Side-chain choices in a minibinder for a Chloroflexota protein

The target is a pyridoxamine 5'-phosphate oxidase N-terminal domain-containing protein from a Chloroflexota bacterium: MFDNDTRTLLEKPLIARLATHGHDGYPHVVPVWFMLDGNDVMFISERDARKVKNITANSKAAVTIGGDSDANRGYMIKGECTVEEDVDFGWLKRITYHYEDKEQADKDIAEWSQDDMIAIRMRPSRVITVY

The starting design is a minibinder of 75 residues: SEFAALSEREQRKVRRYFFILRGEIIRYINRHLPGEGYPFNDGGANEILDPIERNPDLEDYQAVFDMLLSLARND

A model of the two together, with the target as the first chain:
């Protein structure tokens, strides 16, 4: 569970970097948007993305959030990921509006909903403060 | 242009990474103009991703495009 100070920071539209177990034995890491759902961390992705293939093969992952020019405190969250269908693009919409103003978000949702978009749910097992 | 030659799906991935990283891209492109507002939208994204040949920042735009394309292809 996130304490109040951690939750306050993690409710900001920060850049996250999601690390998954790469198929070649190396970590795979890409920047992503995220949003909290209770105690879980939500991401959006195309179904056929490498990060989705990686978590399907090994659900253990880590994400770093903050600790940059937009937030001086950072977190590493370790947990297990599952893929969920994004019913009516609900997570695509919620996350995009969280990061963009309405005008740009409306355009991007319309554009990105043309792809096979899914949600990734990380259930945290450990939260590590970094910085 | 290299961007225009991509499939529509790959273009969407590249633009998605542009918007994920837009704050960092703005700071990188305008490193000589700190403190100015950066109203990135579709027009601003196109200017960087599909630049006109005469743009004086073409080297920086190419670096941004290469990074975003790499992310899109390893998404």
């Amino acid at each position: 569970m996130f304490d109040n100070d951690t939750r306050t920071l993690l409710e900001k539209p920060l850049i996250a970097r999601l690390a998954t177990h790469g198929h070649d034995g190396y970590p795979h890491v890409v920047p992503v948007w995220f949003m909290l759902d209770g105690n879980d961390v939500m991401f959006i992705s195309e179904r056929d993305a490498r990060k989705v293939k990686n978590i399907t093969a090994n659900s253990k992952a880590a994400v770093t959030i903050g600790g940059d020019s937009d937030a001086n405190r950072g977190y590493m969250i370790k947990g297990e990921c599952t893929v969920e269908e994004d019913v009516d693009f609900g997570w695509l919409k919620r996350i995009t509006y969280h990061y963009e103003d309405k005008e740009q978000a409306d355009k991007d949702i319309a554009e990105w909903s043309q792809d096979d978009m899914i949600a990734i749910r990380m259930r945290p097992s450990r939260v590590i403060t970094v910085y | 242009s290299e961007f225009a030659a991509l499939s529509e799906r790959e273009q969407r991935k590249v633009r998605r990474y542009f918007f994920i990283l837009r704050g960092e891209i703005i700071r990188y492109i305008n490193r000589h103009l700190p403190g100015e507002g950066y109203p990135f939208n579709d027009g601003g994204a196109n200017e960087i991703l599909d630049p006109i040949e005469r743009n004086p920042d073409l080297e920086d735009y190419q670096a941004v495009f290469d990074m975003l394309l790499s992310l899109a292809r390893n998404d």

The site on the target has a nonpolar stretch formed by Val30, Pro31, Val32 and Trp33, along with Ile15, Trp112 and Met117. It is also rich in acids, including Glu46, Asp48, Glu111 and Asp115, while Arg17, Arg50 and Lys51 supply some positive charge. The binder meets this surface mainly with its first helix, with further contacts from its second and third helices and its C-terminus.

All structures and outcomes here are computed, and none comes from a binding experiment. Each mutant is made from the best design so far, called the template, and is compared with it.

What happens with Pro39→Ala, in a loop of the binder? The mutant ranks higher and becomes the template. Neither residue has a lasting contact with the target, but the interface shifts elsewhere. Binder Lys13 gains a salt bridge to target Glu46, and binder Asp75 now meets target His28 and Val30, while backbone hydrogen bonds from the binder's tail to target His28 and Lys51 are lost. Freeing the loop from proline's ring may let the binder settle differently.

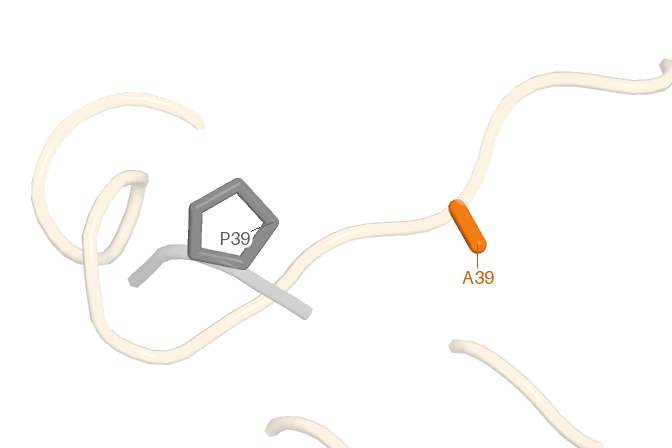
Pro39→Ala, with the old binder overlaid on the new pose, the old side chain gray and the new one orange; target residues, blue in close-ups, are too distant to appear. Dashes in these pictures mark polar contacts in a single prediction; the text counts only contacts that most of the models share.

How does Lys13→Tyr, in the binder's first helix, fare? It ranks far lower. Tyrosine still lies against target Glu46 and forms a hydrogen bond with it, but a neutral side chain cannot keep lysine's salt bridge. Neighbouring contacts rearrange too, with binder Arg16 leaving target Met117 and binder Phe19 leaving target Trp33. This acidic spot seems to call for a positive charge.

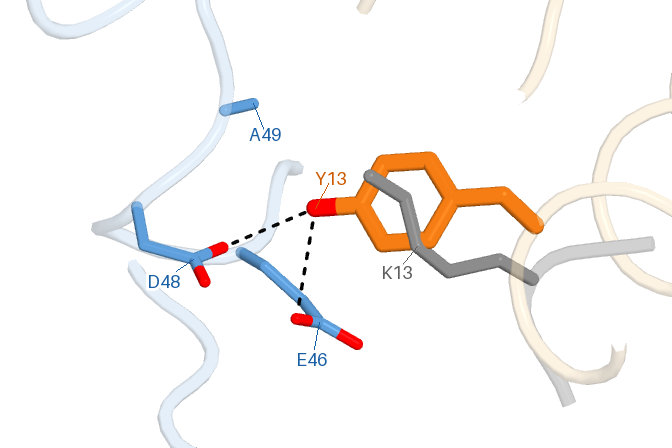
Lys13→Tyr beside target Glu46, Asp48 and Ala49.

What comes of shortening an acid in the same helix, with Glu24→Asp? The mutation is expected to hurt. Glutamate only grazes target Ile15, whereas aspartate forms a salt bridge with target Arg17. Meanwhile, target Asp115 trades its bridge with binder Arg16 for one with binder Arg9. That exchange may cost more than the new local pairing returns.

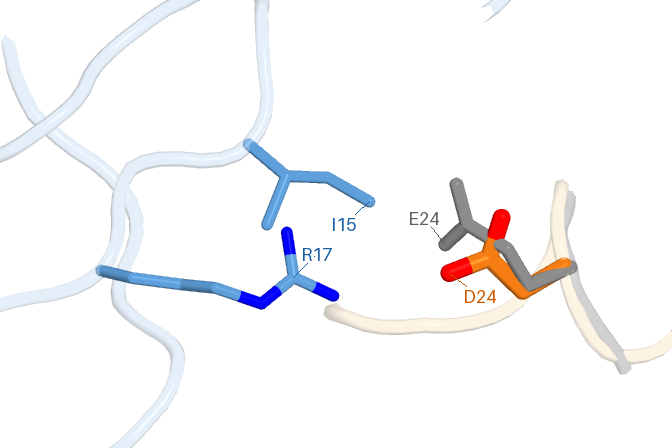
Glu24→Asp with target Ile15 and Arg17.

Where does Arg12→Leu, also in the first helix, leave the design? It ranks far below the template. Arginine rests against target Glu111 and pairs with target Asp115. Leucine keeps the Glu111 contact and adds target Trp112, but gives up the salt bridge, and binder Lys13 loses its bridge to target Glu46 as well. Extra nonpolar contact appears to be a poor substitute for arginine's guanidinium group among these acids.

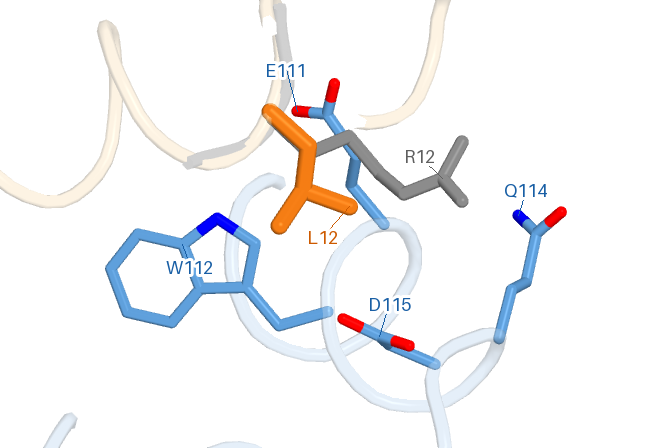
Arg12→Leu among target Glu111, Trp112, Gln114 and Asp115.

What is the effect of exchanging one base for another in that helix, with Arg15→Lys? This mutant ranks lower. Both residues form a salt bridge with target Glu111, and binder Arg9 even gains one with target Asp115, so the contacts do not explain the drop. Arginine's broader hydrogen-bonding group may simply suit the position better.

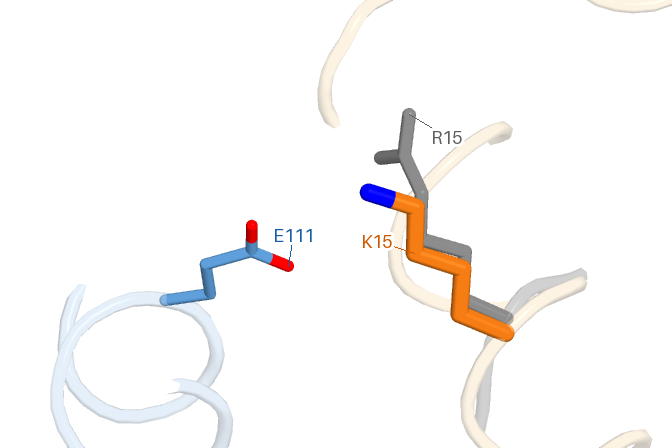
Arg15→Lys opposite target Glu111.

How does the first helix respond to Leu21→Met? The change is expected to hurt. Either side chain sits against target Pro31, and the visible differences lie in the binder's tail. There Asp75 loses contacts with target His28, Val30 and the backbone of Lys51, while binder Asn74 takes up a bond to His28. The longer, more flexible methionine may shift the fit enough to unsettle the tail.

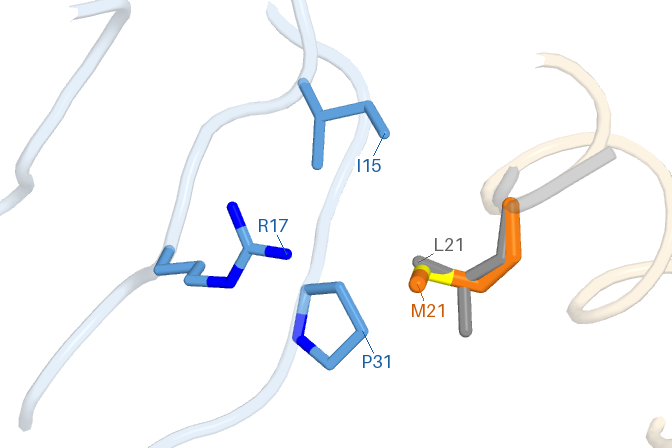
Leu21→Met near target Ile15, Arg17 and Pro31.

What follows from reversing a charge in the first helix, with Arg15→Glu? The design ranks lower. A salt bridge with target Glu111 gives way to acid facing acid, which is presumably repulsive, although binder Arg12 gains a contact with target Trp112. Since lysine also falls short here, the preference seems to be for arginine itself, beyond its charge.

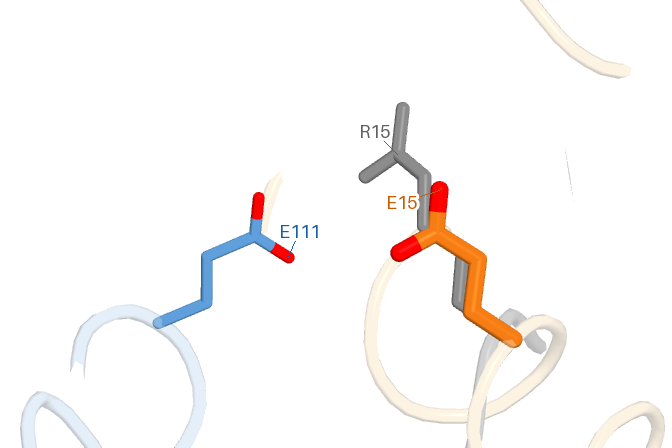
Arg15→Glu next to target Glu111.

Does Phe19→Leu, further along that helix, help or hurt? It is expected to hurt. The phenyl ring spans target Trp33, Gln104, Asp108 and Trp112, while leucine reaches only the tryptophans. The position stays nonpolar, so the likely loss is the breadth of surface that a flat aromatic ring can cover.

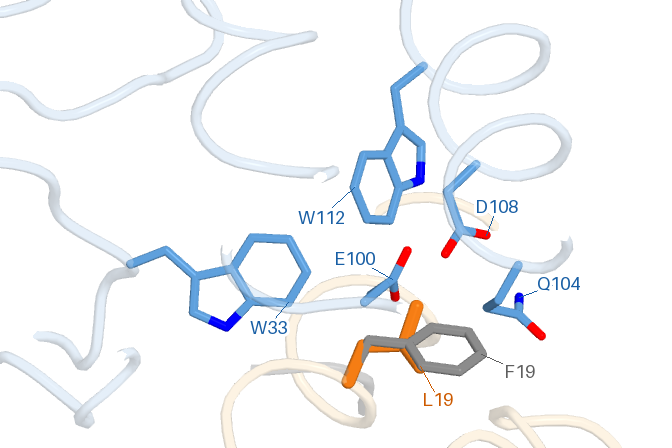
Phe19→Leu with target Trp33, Glu100, Gln104, Asp108 and Trp112.

What does Lys13→Asn do in the first helix? The mutant ranks far lower. Lysine lies along target Glu46 and pairs with its charge, but with asparagine the binder cannot be placed reliably, so no new contacts can be described. Asparagine and tyrosine differ greatly in size and are both neutral, which points to lost charge as their shared problem.

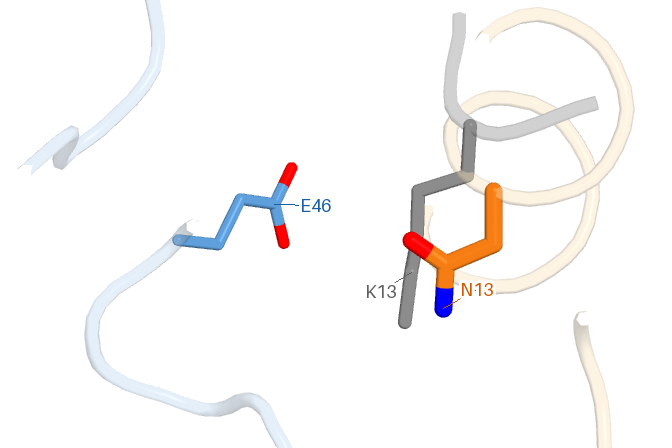
Lys13→Asn shown with target Glu46.

How does Asp75→Glu, at the binder's C-terminus, compare? It ranks about level, and the template stays as it is. The longer acid keeps the salt bridge with target Lys51, but leaves target His28 and Val30 for Ala49 and approaches the like charge of target Glu46. Some first-helix contacts also lapse, including the bridge from binder Lys13 to Glu46, while binder Asn74 gains a bond to His28. The contacts do not explain why so much rearrangement matters so little.

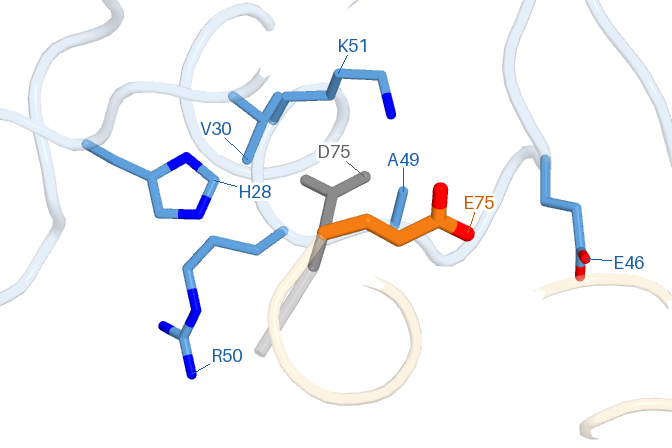
Asp75→Glu amid target His28, Val30, Glu46, Ala49, Arg50 and Lys51.

What results from Arg16→Pro, within the first helix? It is expected to hurt badly. Arginine forms salt bridges with target Glu46 and Asp115 while lying against target Trp112 and Met117. The proline mutant yields no trustworthy bound arrangement. Proline has neither the reach nor the charge for those contacts, and because it lacks a backbone amide hydrogen it may also distort the helix.

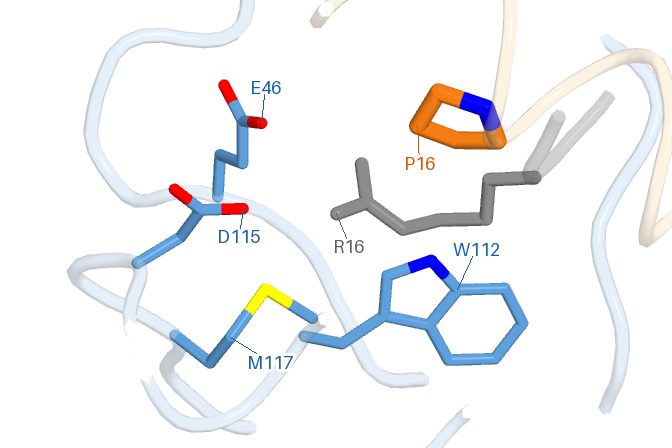
Arg16→Pro with target Glu46, Trp112, Asp115 and Met117.

And what of Arg16→Val at the same position? This mutant also ranks far lower. Valine merely brushes target Glu46 and replaces none of arginine's other contacts. Binder Arg12 moves from target Glu111 and Asp115 over to Glu46, and binder Phe19 parts from target Trp33. Valine has an ordinary backbone, so losing arginine's long, charged side chain is probably enough to account for much of the damage in both mutants.

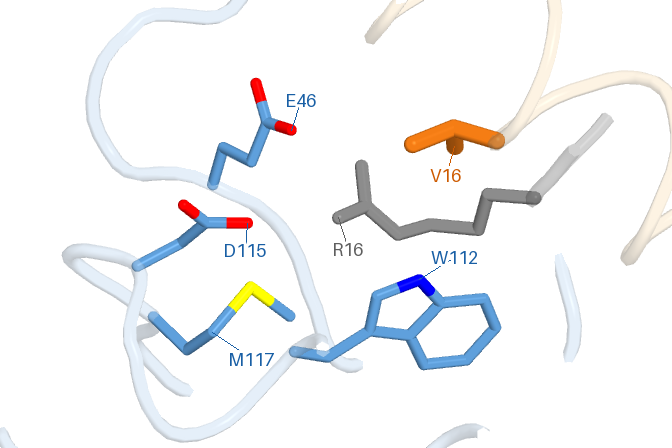
Arg16→Val facing target Glu46, Trp112, Asp115 and Met117.

What if the terminal side chain is made neutral, with Asp75→Asn? The ranking hardly moves, and the template keeps aspartate. Asparagine loses the interactions with target Lys51, including the salt bridge, but retains the hydrogen bond to target His28, the contact with Val30 and the backbone pairing with Arg50. A side-chain charge at this end of the binder appears dispensable.

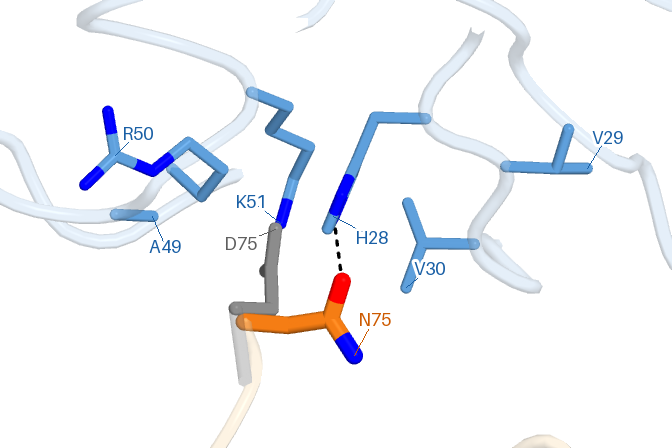
Asp75→Asn near target His28, Val30, Arg50 and Lys51.

How does Arg22→Tyr, in the first helix, turn out? It ranks below the template. Arginine donates a hydrogen bond to the backbone of target Tyr99, whereas the new tyrosine finds no stable partner. Its rigid ring probably cannot bring a donor to the place that flexible arginine reaches.

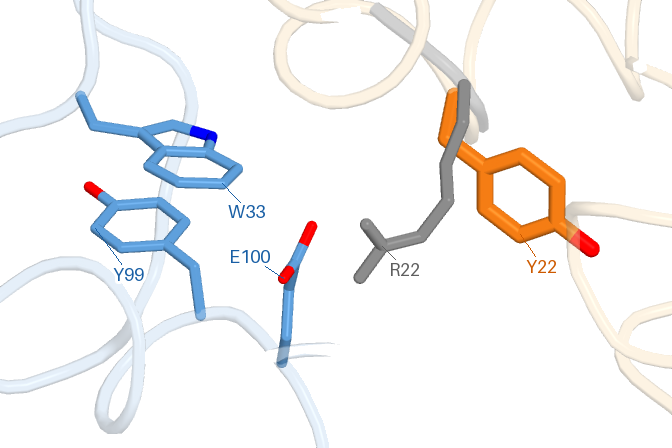
Arg22→Tyr with target Trp33, Tyr99 and Glu100.

What is the outcome of Lys13→Arg in the first helix? The mutation is expected to help, and it joins Ala39 in the template. Like lysine, arginine lies against target Glu46 and forms a salt bridge with it, so the contacts alone do not distinguish them. Its guanidinium group may pair more favorably with the carboxylate, while preserving the charge that tyrosine and asparagine lack.

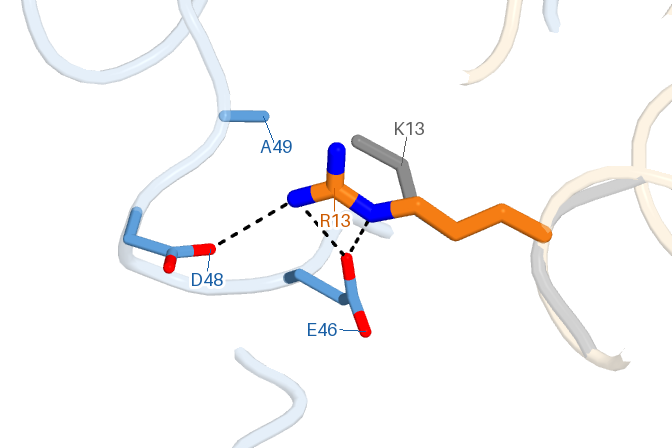
Lys13→Arg beside target Glu46, Asp48 and Ala49.

How does the binder's third helix take Leu71→Arg? The ranking is essentially unchanged, and the mutation is not carried forward. Both side chains touch target Pro31. The hydrocarbon stem of arginine can plausibly stand in for leucine while its charged tip stays in water.

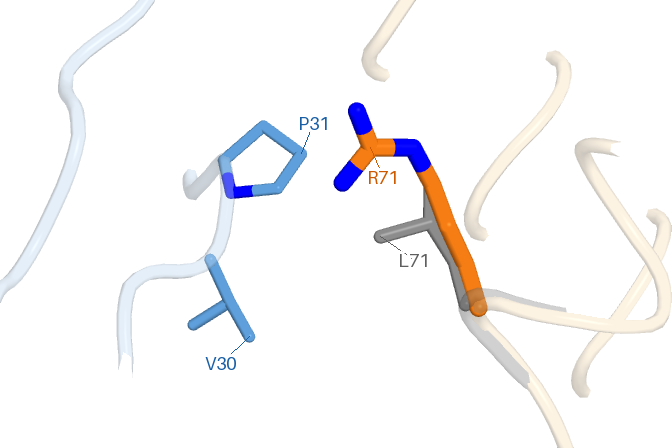
Leu71→Arg alongside target Val30 and Pro31.

What does Arg12→Lys bring to the first helix? The mutant ranks far lower. Lysine keeps the salt bridge with target Asp115 but no longer rests on target Glu111. Binder Arg15 also loses Glu111, binder Phe19 loses target Trp33 and binder Asp75 loses target His28, although new hydrogen bonds form to the backbone of target Asp48. Leucine keeps only the packing here and lysine only the bridge, which suggests that the position needs arginine's ability to do both.

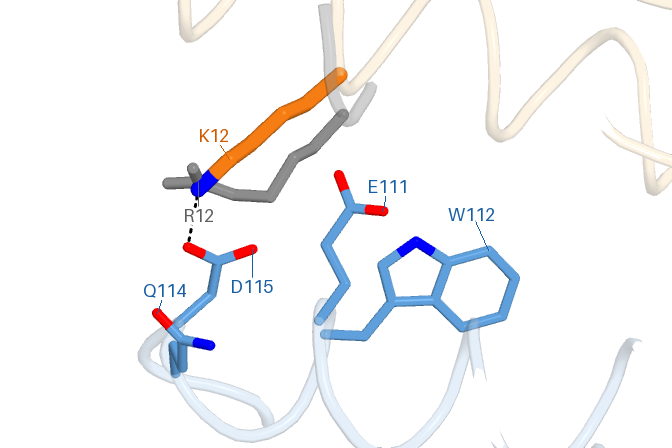
Arg12→Lys among target Glu111, Trp112, Gln114 and Asp115.

What happens with Pro51→Glu, in the binder's second helix? It ranks higher and is taken into the template. Neither residue holds a contact with the target, so the interface offers no direct explanation. Glutamate generally suits a helix better than proline does, and it may steady the binder's own fold.

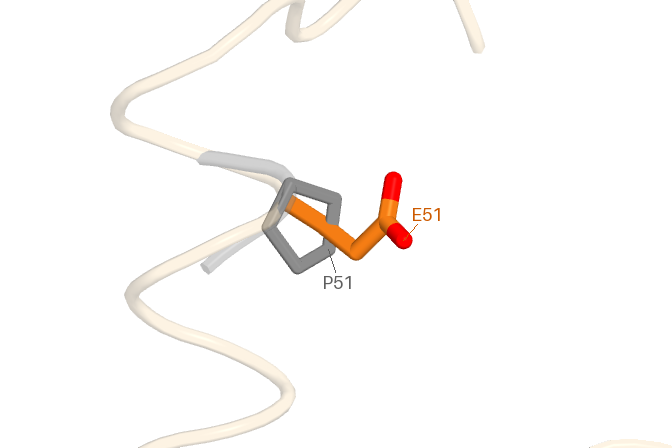
Pro51→Glu, with no target residue near enough to be drawn.

The best design overall carries Pro39→Ala, Lys13→Arg and Pro51→Glu, ranks far higher than the start, and has a confidently predicted interface. Its sequence is: SEFAALSEREQRRVRRYFFILRGEIIRYINRHLPGEGYAFNDGGANEILDEIERNPDLEDYQAVFDMLLSLARND

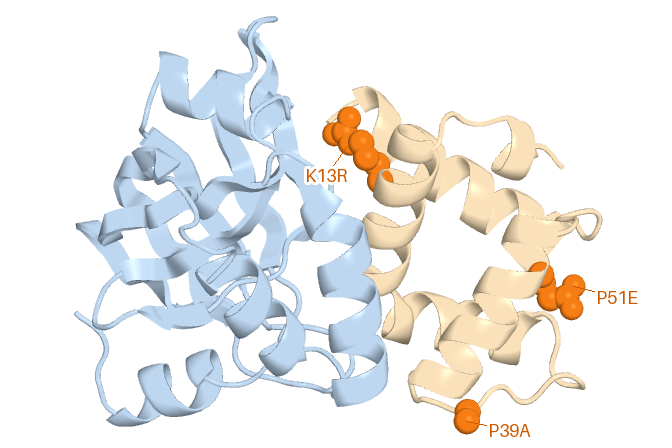
The whole final complex, with the target pale blue, the binder pale orange and the side chains that differ from the start as orange spheres.

For this target, the predictions favor a helix that presents arginines to the acidic patch of Glu46, Glu111 and Asp115. Binder positions 12, 13 and 16 are the most sensitive of those tested. Arg12 and Arg16 combine salt bridges with side-chain packing, and position 13 appears to need a positive charge, with arginine ahead of lysine. Arginine is also preferred at binder position 15, opposite target Glu111, and at position 22, where it reaches the backbone of target Tyr99.

The same helix supplies the nonpolar part of the interface. The predictions favor phenylalanine over leucine at binder position 19, against target Trp33 and Trp112, and leucine over methionine at position 21, against target Pro31. Binder Tyr17 and Ile20 also cover the nonpolar stretch, and binder Arg9 pairs with target Glu46 and Asp48, though no mutant tests these residues. Binder positions 71 and 75 tolerate the replacements tried, and away from the interface Ala39 and Glu51 are favored over proline.

The changes to avoid, on these predictions, are neutral residues at binder positions 12, 13 or 16, an acid at position 15, a shorter acid at position 24, and lysine in place of arginine at positions 12 or 15.